Side-chain edits in an antibody Fv against a Streptomyces DUF7848 protein

The target was a DUF7848 domain-containing protein from Streptomyces, and the sequence used may represent a single domain. All structures and binding effects described here were computed rather than measured.

Target sequence: MAAWLLTPDRTGSEAIYEVECTSCLAGSGPADDDDGPAVWALRHARQTGHTGFRRIVTDFQRALAAD

Starting Fv: VH: EVQLVESGGGLVQPGGSLRLSCATSGFDFKYFGMSWVRQPPGKALEWLGFIGDIYQGGTTEYSASVKGRFSISRDNSQSILYLQMNTLRAEDSATYYCARSFTKRGPFRYWGQGTSVTVSS VL: DIVMTQSPSSLAVSAGEKVTMSCKSSQSVYYESSENNLLAWYQQKPGQSPKLLIYWADILASGVPDRFTGSGSGTDFTLTINGVQAEDLAVYYCKQSHTLYTFGGGTKLELK

The two are predicted to dock like this:
């Protein structure tokens, strides 16, 4: 059985970032950097008093056969 | 590093057709929406159209200025974006850019260097 | 269609000055589903492609100097450059992404 490696996909982009409030399930929407979702979470907490967030980070991997 | 490279520009007569290509690398193309934007010499940027990613089913949206004359397609296996321009007019003369927009509501994070199209008799 | 109006069309300032430019939309660009103003600012230096400066009205894109500040909401937006430098000579465009995409007409920044 050939060996396989699960590696970061070099053709994949930067990670995709999103936050979702765990109290009301409102979310920032996806961004291709972390700054927008982080600011969104802080503003949401200020406006609503909700302080819990799920941080969602999507990156991409590729399985390569080791030769 | 993300790269977008437009090609296929040139001189074309009014009423003619031209197909532009945007070769992409450095990101997983099929998961990103893409747009075409043009800029006539000395004038403002004008968005032309968007094509969605694999999750959006590759749906297209067009500006009113080009709807019915231009069509956007993509080859996800080769990571190439296309713009087919038909029934070209003098006012279509511009530098044409491709841009990565992730979602149909996203900012245009990466831009190509542009390719020039001149529509002249 | 949402029309984007930028003002002034051009301005000239000295290095080190504070610059403010306006972008107004014909309709709100606030997107309730994501609680965001879907407005971005782009810089285009002479002979170059546009560069993203700001998204969601006031989020600075990675690698952009902090002298750039976005503000506003709904229909009225402002780009501020606090301490203009020579490399800031460019045309600045706002763009809405609430309903399709619309660019403003641009504001040309010149140095005296």
């Amino acid at each position: 059985m050939a060996a396989w490696l699960l590696t970061p996909d070099r053709t994949g982009s930067e990670a995709i970032y999103e936050v979702e409030c765990t109290s009301c399930l409102a979310g920032s929407g996806p961004a291709d950097d972390d700054d927008g979702p982080a600011v969104w979470a802080l503003r949401h907490a200020r406006q609503t008093g909700h302080t819990g967030f799920r941080r969602i980070v999507t990156d991409f991997q590729r399985a390569l056969a080791a030769d | 590093e993300v790269q977008l490279v437009e090609s296929g520009g040139g001189l074309v007569q009014p009423g003619g057709s031209l197909r532009l290509s945007c070769a992409t690398s450095g990101f997983d193309f099929k998961y990103f929406g893409m747009s075409w934007v043009r800029q006539p010499p000395g004038k403002a940027l004008e968005w032309l159209g968007f094509i969605g990613d694999i999750y959006q089913g590759g749906t297209t949206e067009y500006s009113a200025s080009v709807k019915g004359r231009f069509s956007i397609s993509r080859d996800n296996s080769q990571s190439i974006l296309y713009l087919q321009m038909n029934t070209l007019r003098a006012e279509d003369s511009a530098t044409y850019y491709c841009a990565r927009s992730f979602t149909k509501r996203g900012p245009f994070r990466y831009w190509g260097q542009g390719t020039s199209v001149t529509v002249s008799s | 269609d949402i029309v984007m109006t930028q003002s002034p069309s051009s301005l000239a300032v000295s290095a080190g000055e504070k610059v403010t430019m306006s972008c107004k939309s014909s309709q709100s660009v606030y997107y309730e589903s994501s609680e965001n103003n879907l407005l971005a600012w782009y810089q285009q230096k002479p002979g170059q492609s546009p560069k993203l400066l700001i998204y969601w009205a006031d989020i600075l894109a990675s690698g952009v100097p902090d002298r750039f500040t976005g503000s506003g909401s709904g229909t009225d937006f402002t780009l501020t450059i606090n301490g203009v430098q020579a490399e800031d000579l460019a045309v600045y465009y706002c763009k809405q992404s609430h309903t399709l995409y619309t660019f403003g007409g641009g504001t040309k920044l010149e140095l005296k």

The site comprised a loop from D9 to E14, the strand residues I16 and R62 together with F60, a loop from A26 to the acidic pair D32 and D33, and a helical face from D35 to H44. Numbering is sequential along each chain and follows no antibody scheme. Binder residues are prefixed VH or VL, and unprefixed residues belong to the target. Each mutant was made from, and compared with, the best design up to that point, called the baseline.

The first mutant combined VH D28->A and VL S34->T. VH D28, in CDR-H1, lay near the like-charged target D9, and VL S34, in CDR-L1, made a backbone hydrogen bond with W40. The pair was predicted to boost affinity and became the baseline. VH A28 packed against F60, while VL T34 kept the hydrogen bond and added packing on S28. Relief of charge repulsion and the extra packing could both have contributed.

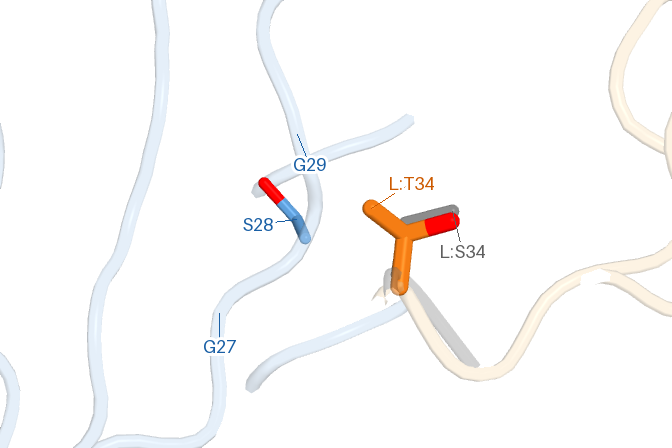
VL S34->T near target G27, S28 and G29, with the old side chain in gray, the new one in orange and target residues in blue. The close-ups each come from a single predicted structure, whose polar contacts are dashed; only those that persist from model to model count as bonds in the text.

VL N36->L was paired with VL S62->Y. VL N36, in CDR-L1, hydrogen-bonded to the backbone of S28, and VL S62, in CDR-L2, only grazed D33. The computed effect on binding was unfavorable, and the baseline was kept. VL L36 packed on W40, but VL E35 lost its own packing there, and VL Y62 remained marginal to D33. Leucine has no polar group to offer the target backbone, which may explain the decline.

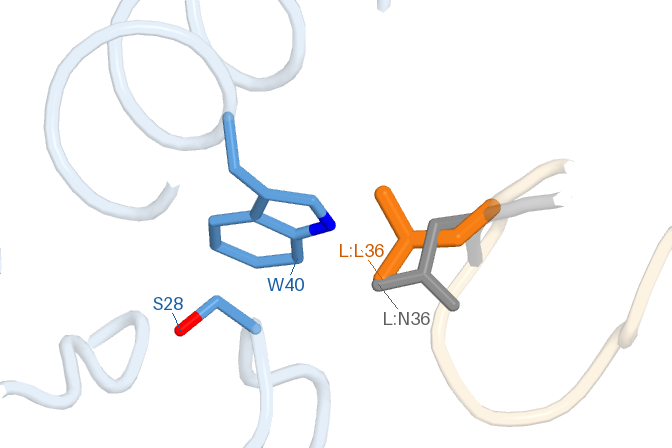
VL N36->L with target S28 and W40.

Another mutant carried VH G26->S and VL N36->K. VH G26, in CDR-H1, formed a backbone-to-backbone hydrogen bond with S13, and VL N36 supplied the bond to S28. This was a large downgrade to predicted binding and was discarded. No reliable bound structure emerged, so the contacts offered no explanation. A long, charged lysine may have been a poor substitute for the short amide, although the serine could not be excluded.

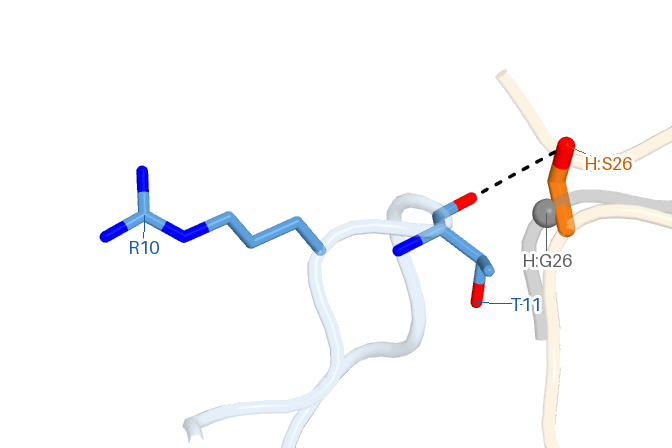
VH G26->S near target R10 and T11.

VH R100->K was tested with VL T34->I. VH R100, in CDR-H3, formed salt bridges with E14 and D32, while VL T34 contacted S28 and W40. The edits made for a much worse binder in the model, and neither was retained. The placement of the Fv became uncertain. Lysine keeps the charge but lacks arginine's broad guanidinium group, and isoleucine lacks threonine's hydroxyl, so either loss might have mattered.

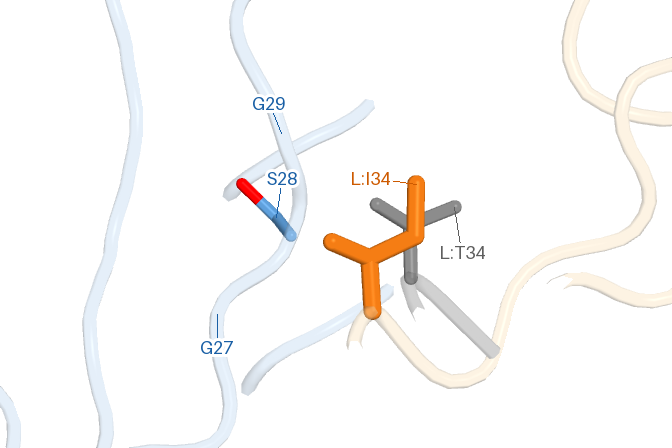
VL T34->I near target G27, S28 and G29.

Two CDR-L2 residues were changed together, VL W56->Q and VL D58->Q. The tryptophan lay across S28, A31, G36 and P37, and the aspartate formed a salt bridge with R43. The mutant was expected to bind far less tightly, leaving the baseline in place. No dependable complex was obtained. Glutamine provides neither a broad flat ring nor a negative charge, which plausibly deprived the binder of both packing and charge pairing.

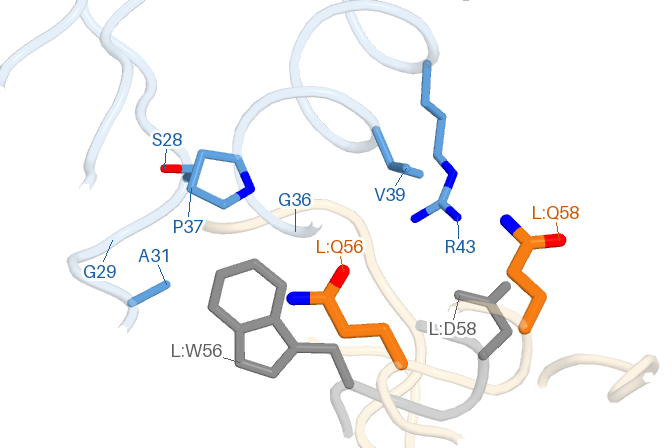
VL W56->Q and VL D58->Q with target S28, G29, A31, G36, P37, V39 and R43.

VH F102->L altered a CDR-H3 residue that packed against I16, P30 and A31. The edit was predicted to boost affinity and was carried into the baseline. Leucine kept those partners, and new packing appeared between VH F32 and F60, VL Y55 and A31, and VL W56 and G29, although VH R109 lost its salt bridge with D32. The smaller hydrophobic side chain probably let both chains settle closer to the target.

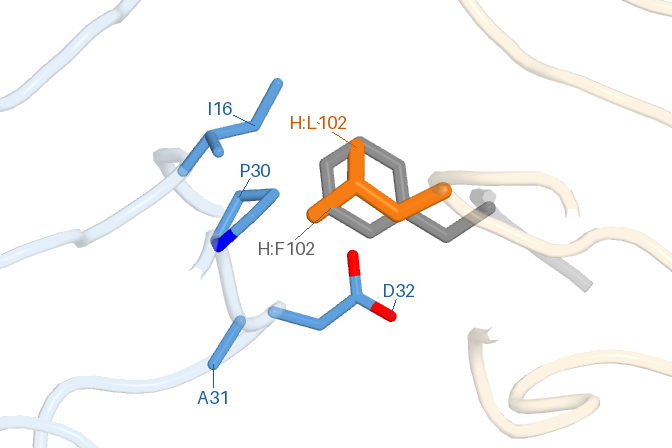
VH F102->L with target I16, P30, A31 and D32.

VH Y31->Q was combined with VH R109->Y. VH Y31, in CDR-H1, rested on F60, and VH R109, in CDR-H3, formed a salt bridge with D33. The predicted effect was unfavorable, and the edits were dropped. VH Q31 still packed on F60, VH Y109 packed on D32, and VH F27 gained contact with S13. Removing a positive charge beside the acidic loop was a likely cost, though losing the ring at VH position 31 may also have counted.

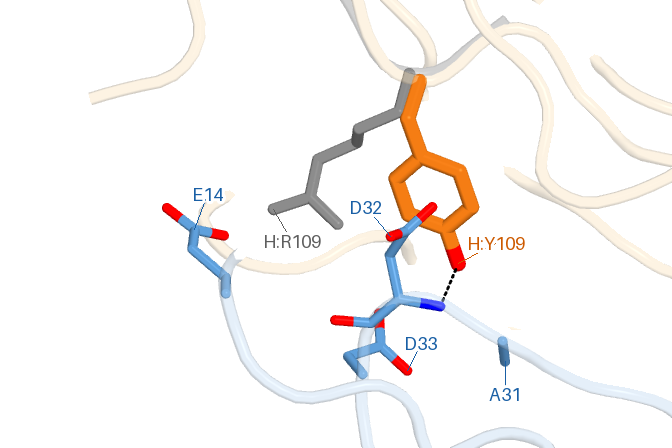
VH R109->Y with target E14, A31, D32 and D33.

Within CDR-H1, VH K30->E was paired with VH Y31->H. The lysine had no persistent target contact, and the tyrosine packed on F60. The pair was an upgrade to predicted binding and became the baseline. VH E30 formed salt bridges with R10 and R62, despite lying near D9, and VH H31 maintained the packing on F60. The charge reversal plausibly suited the target's arginines, but its effect was not separated from that of the histidine.

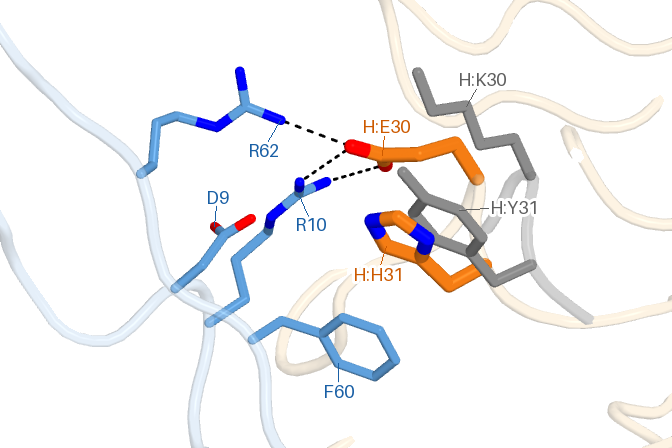
VH K30->E and VH Y31->H with target D9, R10, F60 and R62.

VH Y110->V replaced a CDR-H3 tyrosine that packed on S13 and E14 and hydrogen-bonded to E14. The edit made for a worse binder in the model and was not kept. Valine made no lasting contact, and VH R109 exchanged its salt bridge with E14 for bridges with D32 and D33. The tyrosine's reach and hydroxyl group appeared to be useful for holding this loop.

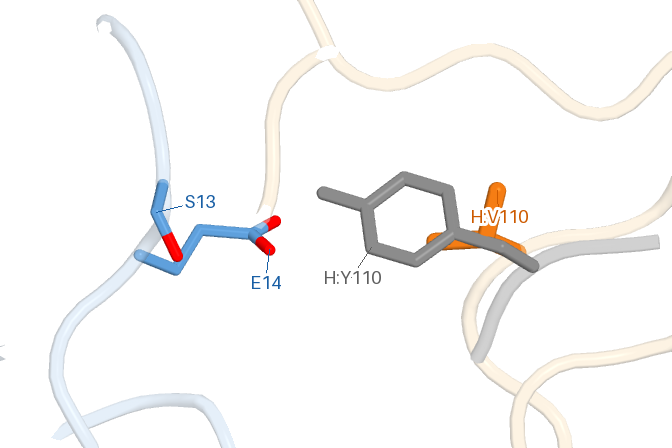
VH Y110->V with target S13 and E14.

VH E30->D shortened the acidic side chain that bridged R10 and R62 near D9. The mutant was expected to bind about as tightly as the baseline, which retained glutamate. Aspartate kept the salt bridge with R10 but no longer paired with R62 or lay close to D9. The lost attraction and the relieved repulsion may have offset each other.

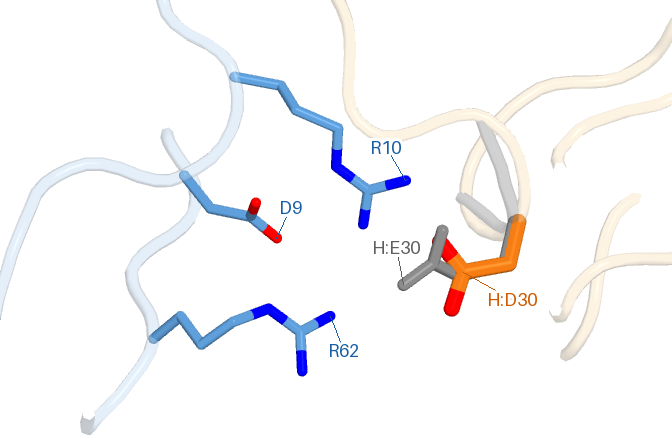
VH E30->D with target D9, R10 and R62.

VH Y110->T was tested with VL Y55->F. VH Y110 engaged S13 and E14, while the framework residue VL Y55 packed on A31, D33 and G36 and hydrogen-bonded to D33 and the G36 backbone. The pair was predicted to compromise affinity severely and was discarded. VH T110 had no stable contact, and VL F55 kept only its packing on D33 and G36. The contacts of VH F32 with F60 and VL W56 with G29 also disappeared. The decline exceeded that for VH Y110->V alone, suggesting that the VL Y55 hydroxyl mattered, although threonine and valine need not have been equivalent.

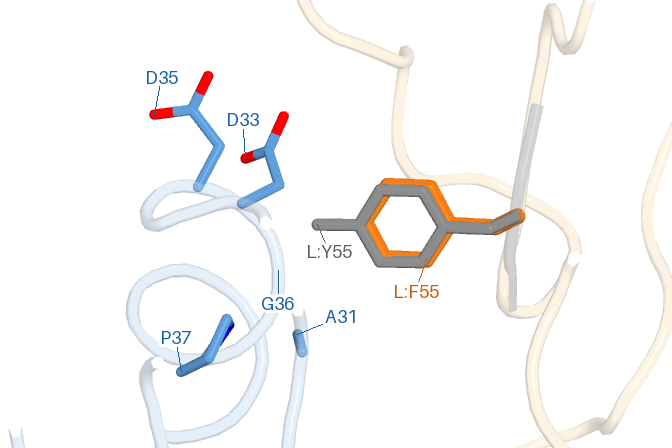
VL Y55->F with target A31, D33, D35, G36 and P37.

VH G26->M added a side chain to a residue whose backbone hydrogen-bonded to those of G12 and S13. The computed effect on binding was neutral, and glycine was retained. Methionine preserved these bonds and packed on G12. The interaction apparently depended on the main chain, and this tolerance made VL N36->K the likelier cause of the earlier decline involving VH G26->S.

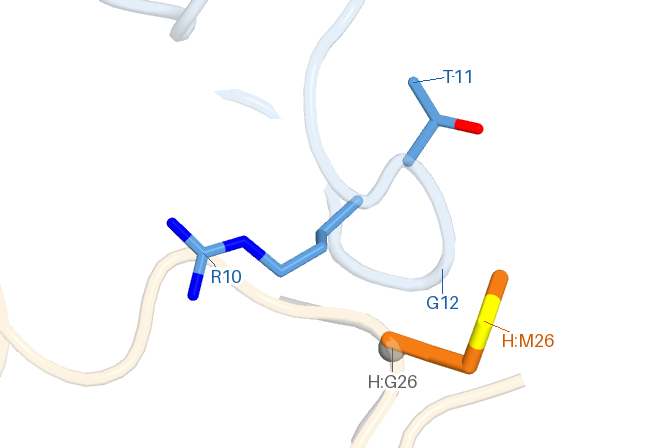
VH G26->M near target R10, T11 and G12.

VL A61->G removed a CDR-L2 methyl group at a position that only brushed D33. It was a neutral edit for predicted binding, and the baseline stood. Glycine made no consistent target contact, suggesting that this peripheral residue had contributed little.

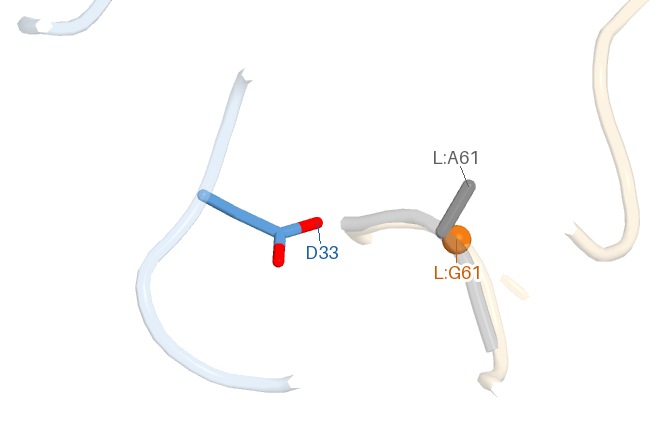
VL A61->G with target D33.

VH R100->A and VH L102->G truncated two CDR-H3 side chains. The arginine hydrogen-bonded to S13 and formed salt bridges with E14 and D32, while the leucine packed on I16, P30 and A31. The edits made for a much worse binder in the model and were not adopted. VH A100 lost steady contact, VH G102 merely grazed I16 and D32, and VH F32 no longer packed on I16 or F60. The combined loss of charge pairing and hydrophobic bulk probably loosened the VH interface.

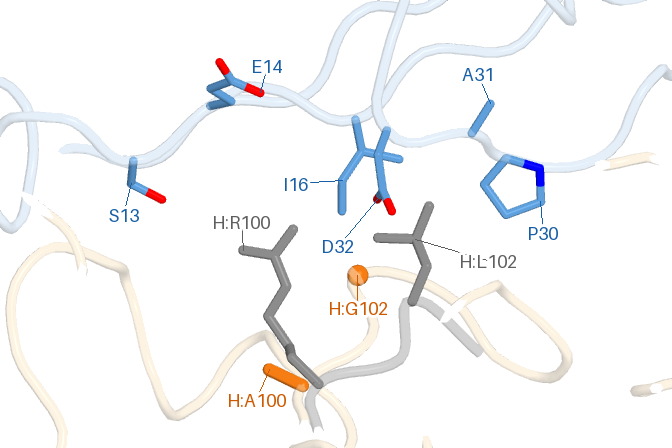
VH L102->G and VH R100->A with target S13, E14, I16, P30, A31 and D32.

VH F32->M was combined with VL S62->T. The CDR-H1 phenylalanine packed on I16 and F60, and the serine made only slight contact with D33. The mutant was expected to bind about as tightly as the baseline, which was left unchanged. VH M32 had little contact with I16 and F60, and VH R109 lost its salt bridge with E14. However, VL T62 hydrogen-bonded to D33 and VH L102 gained packing on D32, so gains and losses may have balanced.

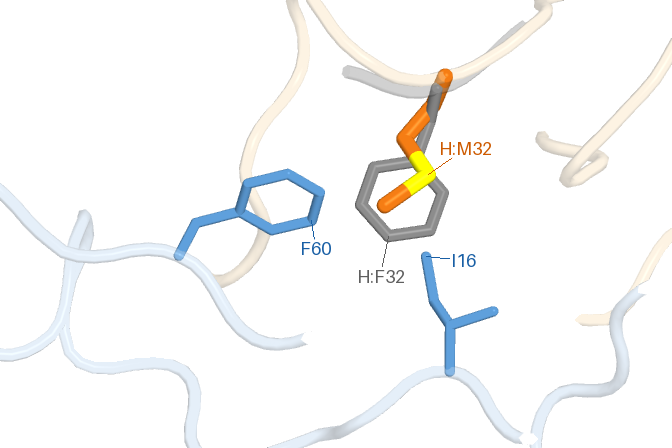
VH F32->M with target I16 and F60.

The best design overall carried VH D28->A, VH K30->E, VH Y31->H, VH F102->L and VL S34->T. It was predicted to bind far better than the starting Fv, and its interface was modelled with confidence.

Final Fv: VH: EVQLVESGGGLVQPGGSLRLSCATSGFAFEHFGMSWVRQPPGKALEWLGFIGDIYQGGTTEYSASVKGRFSISRDNSQSILYLQMNTLRAEDSATYYCARSLTKRGPFRYWGQGTSVTVSS VL: DIVMTQSPSSLAVSAGEKVTMSCKSSQSVYYESTENNLLAWYQQKPGQSPKLLIYWADILASGVPDRFTGSGSGTDFTLTINGVQAEDLAVYYCKQSHTLYTFGGGTKLELK

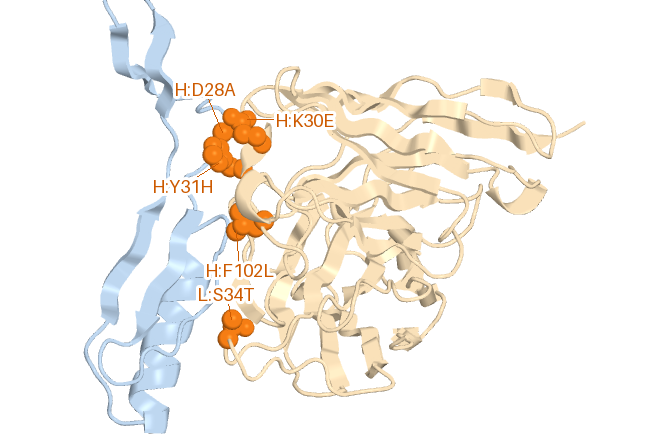
The final complex, with the target in pale blue, the binder in pale orange and side chains that differ from the start as orange spheres.

Taken together, the predictions favored charges matched to each part of the site. Arginines at VH positions 100 and 109 faced the acidic E14, D32 and D33, while acidic residues at VH position 30 and VL position 58 paired with R10 and R43, respectively. Either glutamate or aspartate served at VH position 30. The hydrophobic surface of I16, P30 and A31 favored leucine over phenylalanine at VH position 102, and F60 was covered by VH A28, VH H31 and VH F32. VL W56 and VL I59 lay against the start of the helix. The favored polar contacts ran from VH Y110 to E14, VL Y55 to D33 and G36, VL N36 to the S28 backbone, and VL T34 and VL E35 to W40 and H44, respectively.

The predictions disfavored replacing VH Y110 with a small residue. They also argued against altering the CDR-H3 arginines, VL N36, VL Y55, VL W56 or VL D58, placing isoleucine at VL position 34, or reducing VH L102 to glycine, although this evidence came from paired edits. VH G26->M and VL A61->G were tolerated but brought no predicted gain.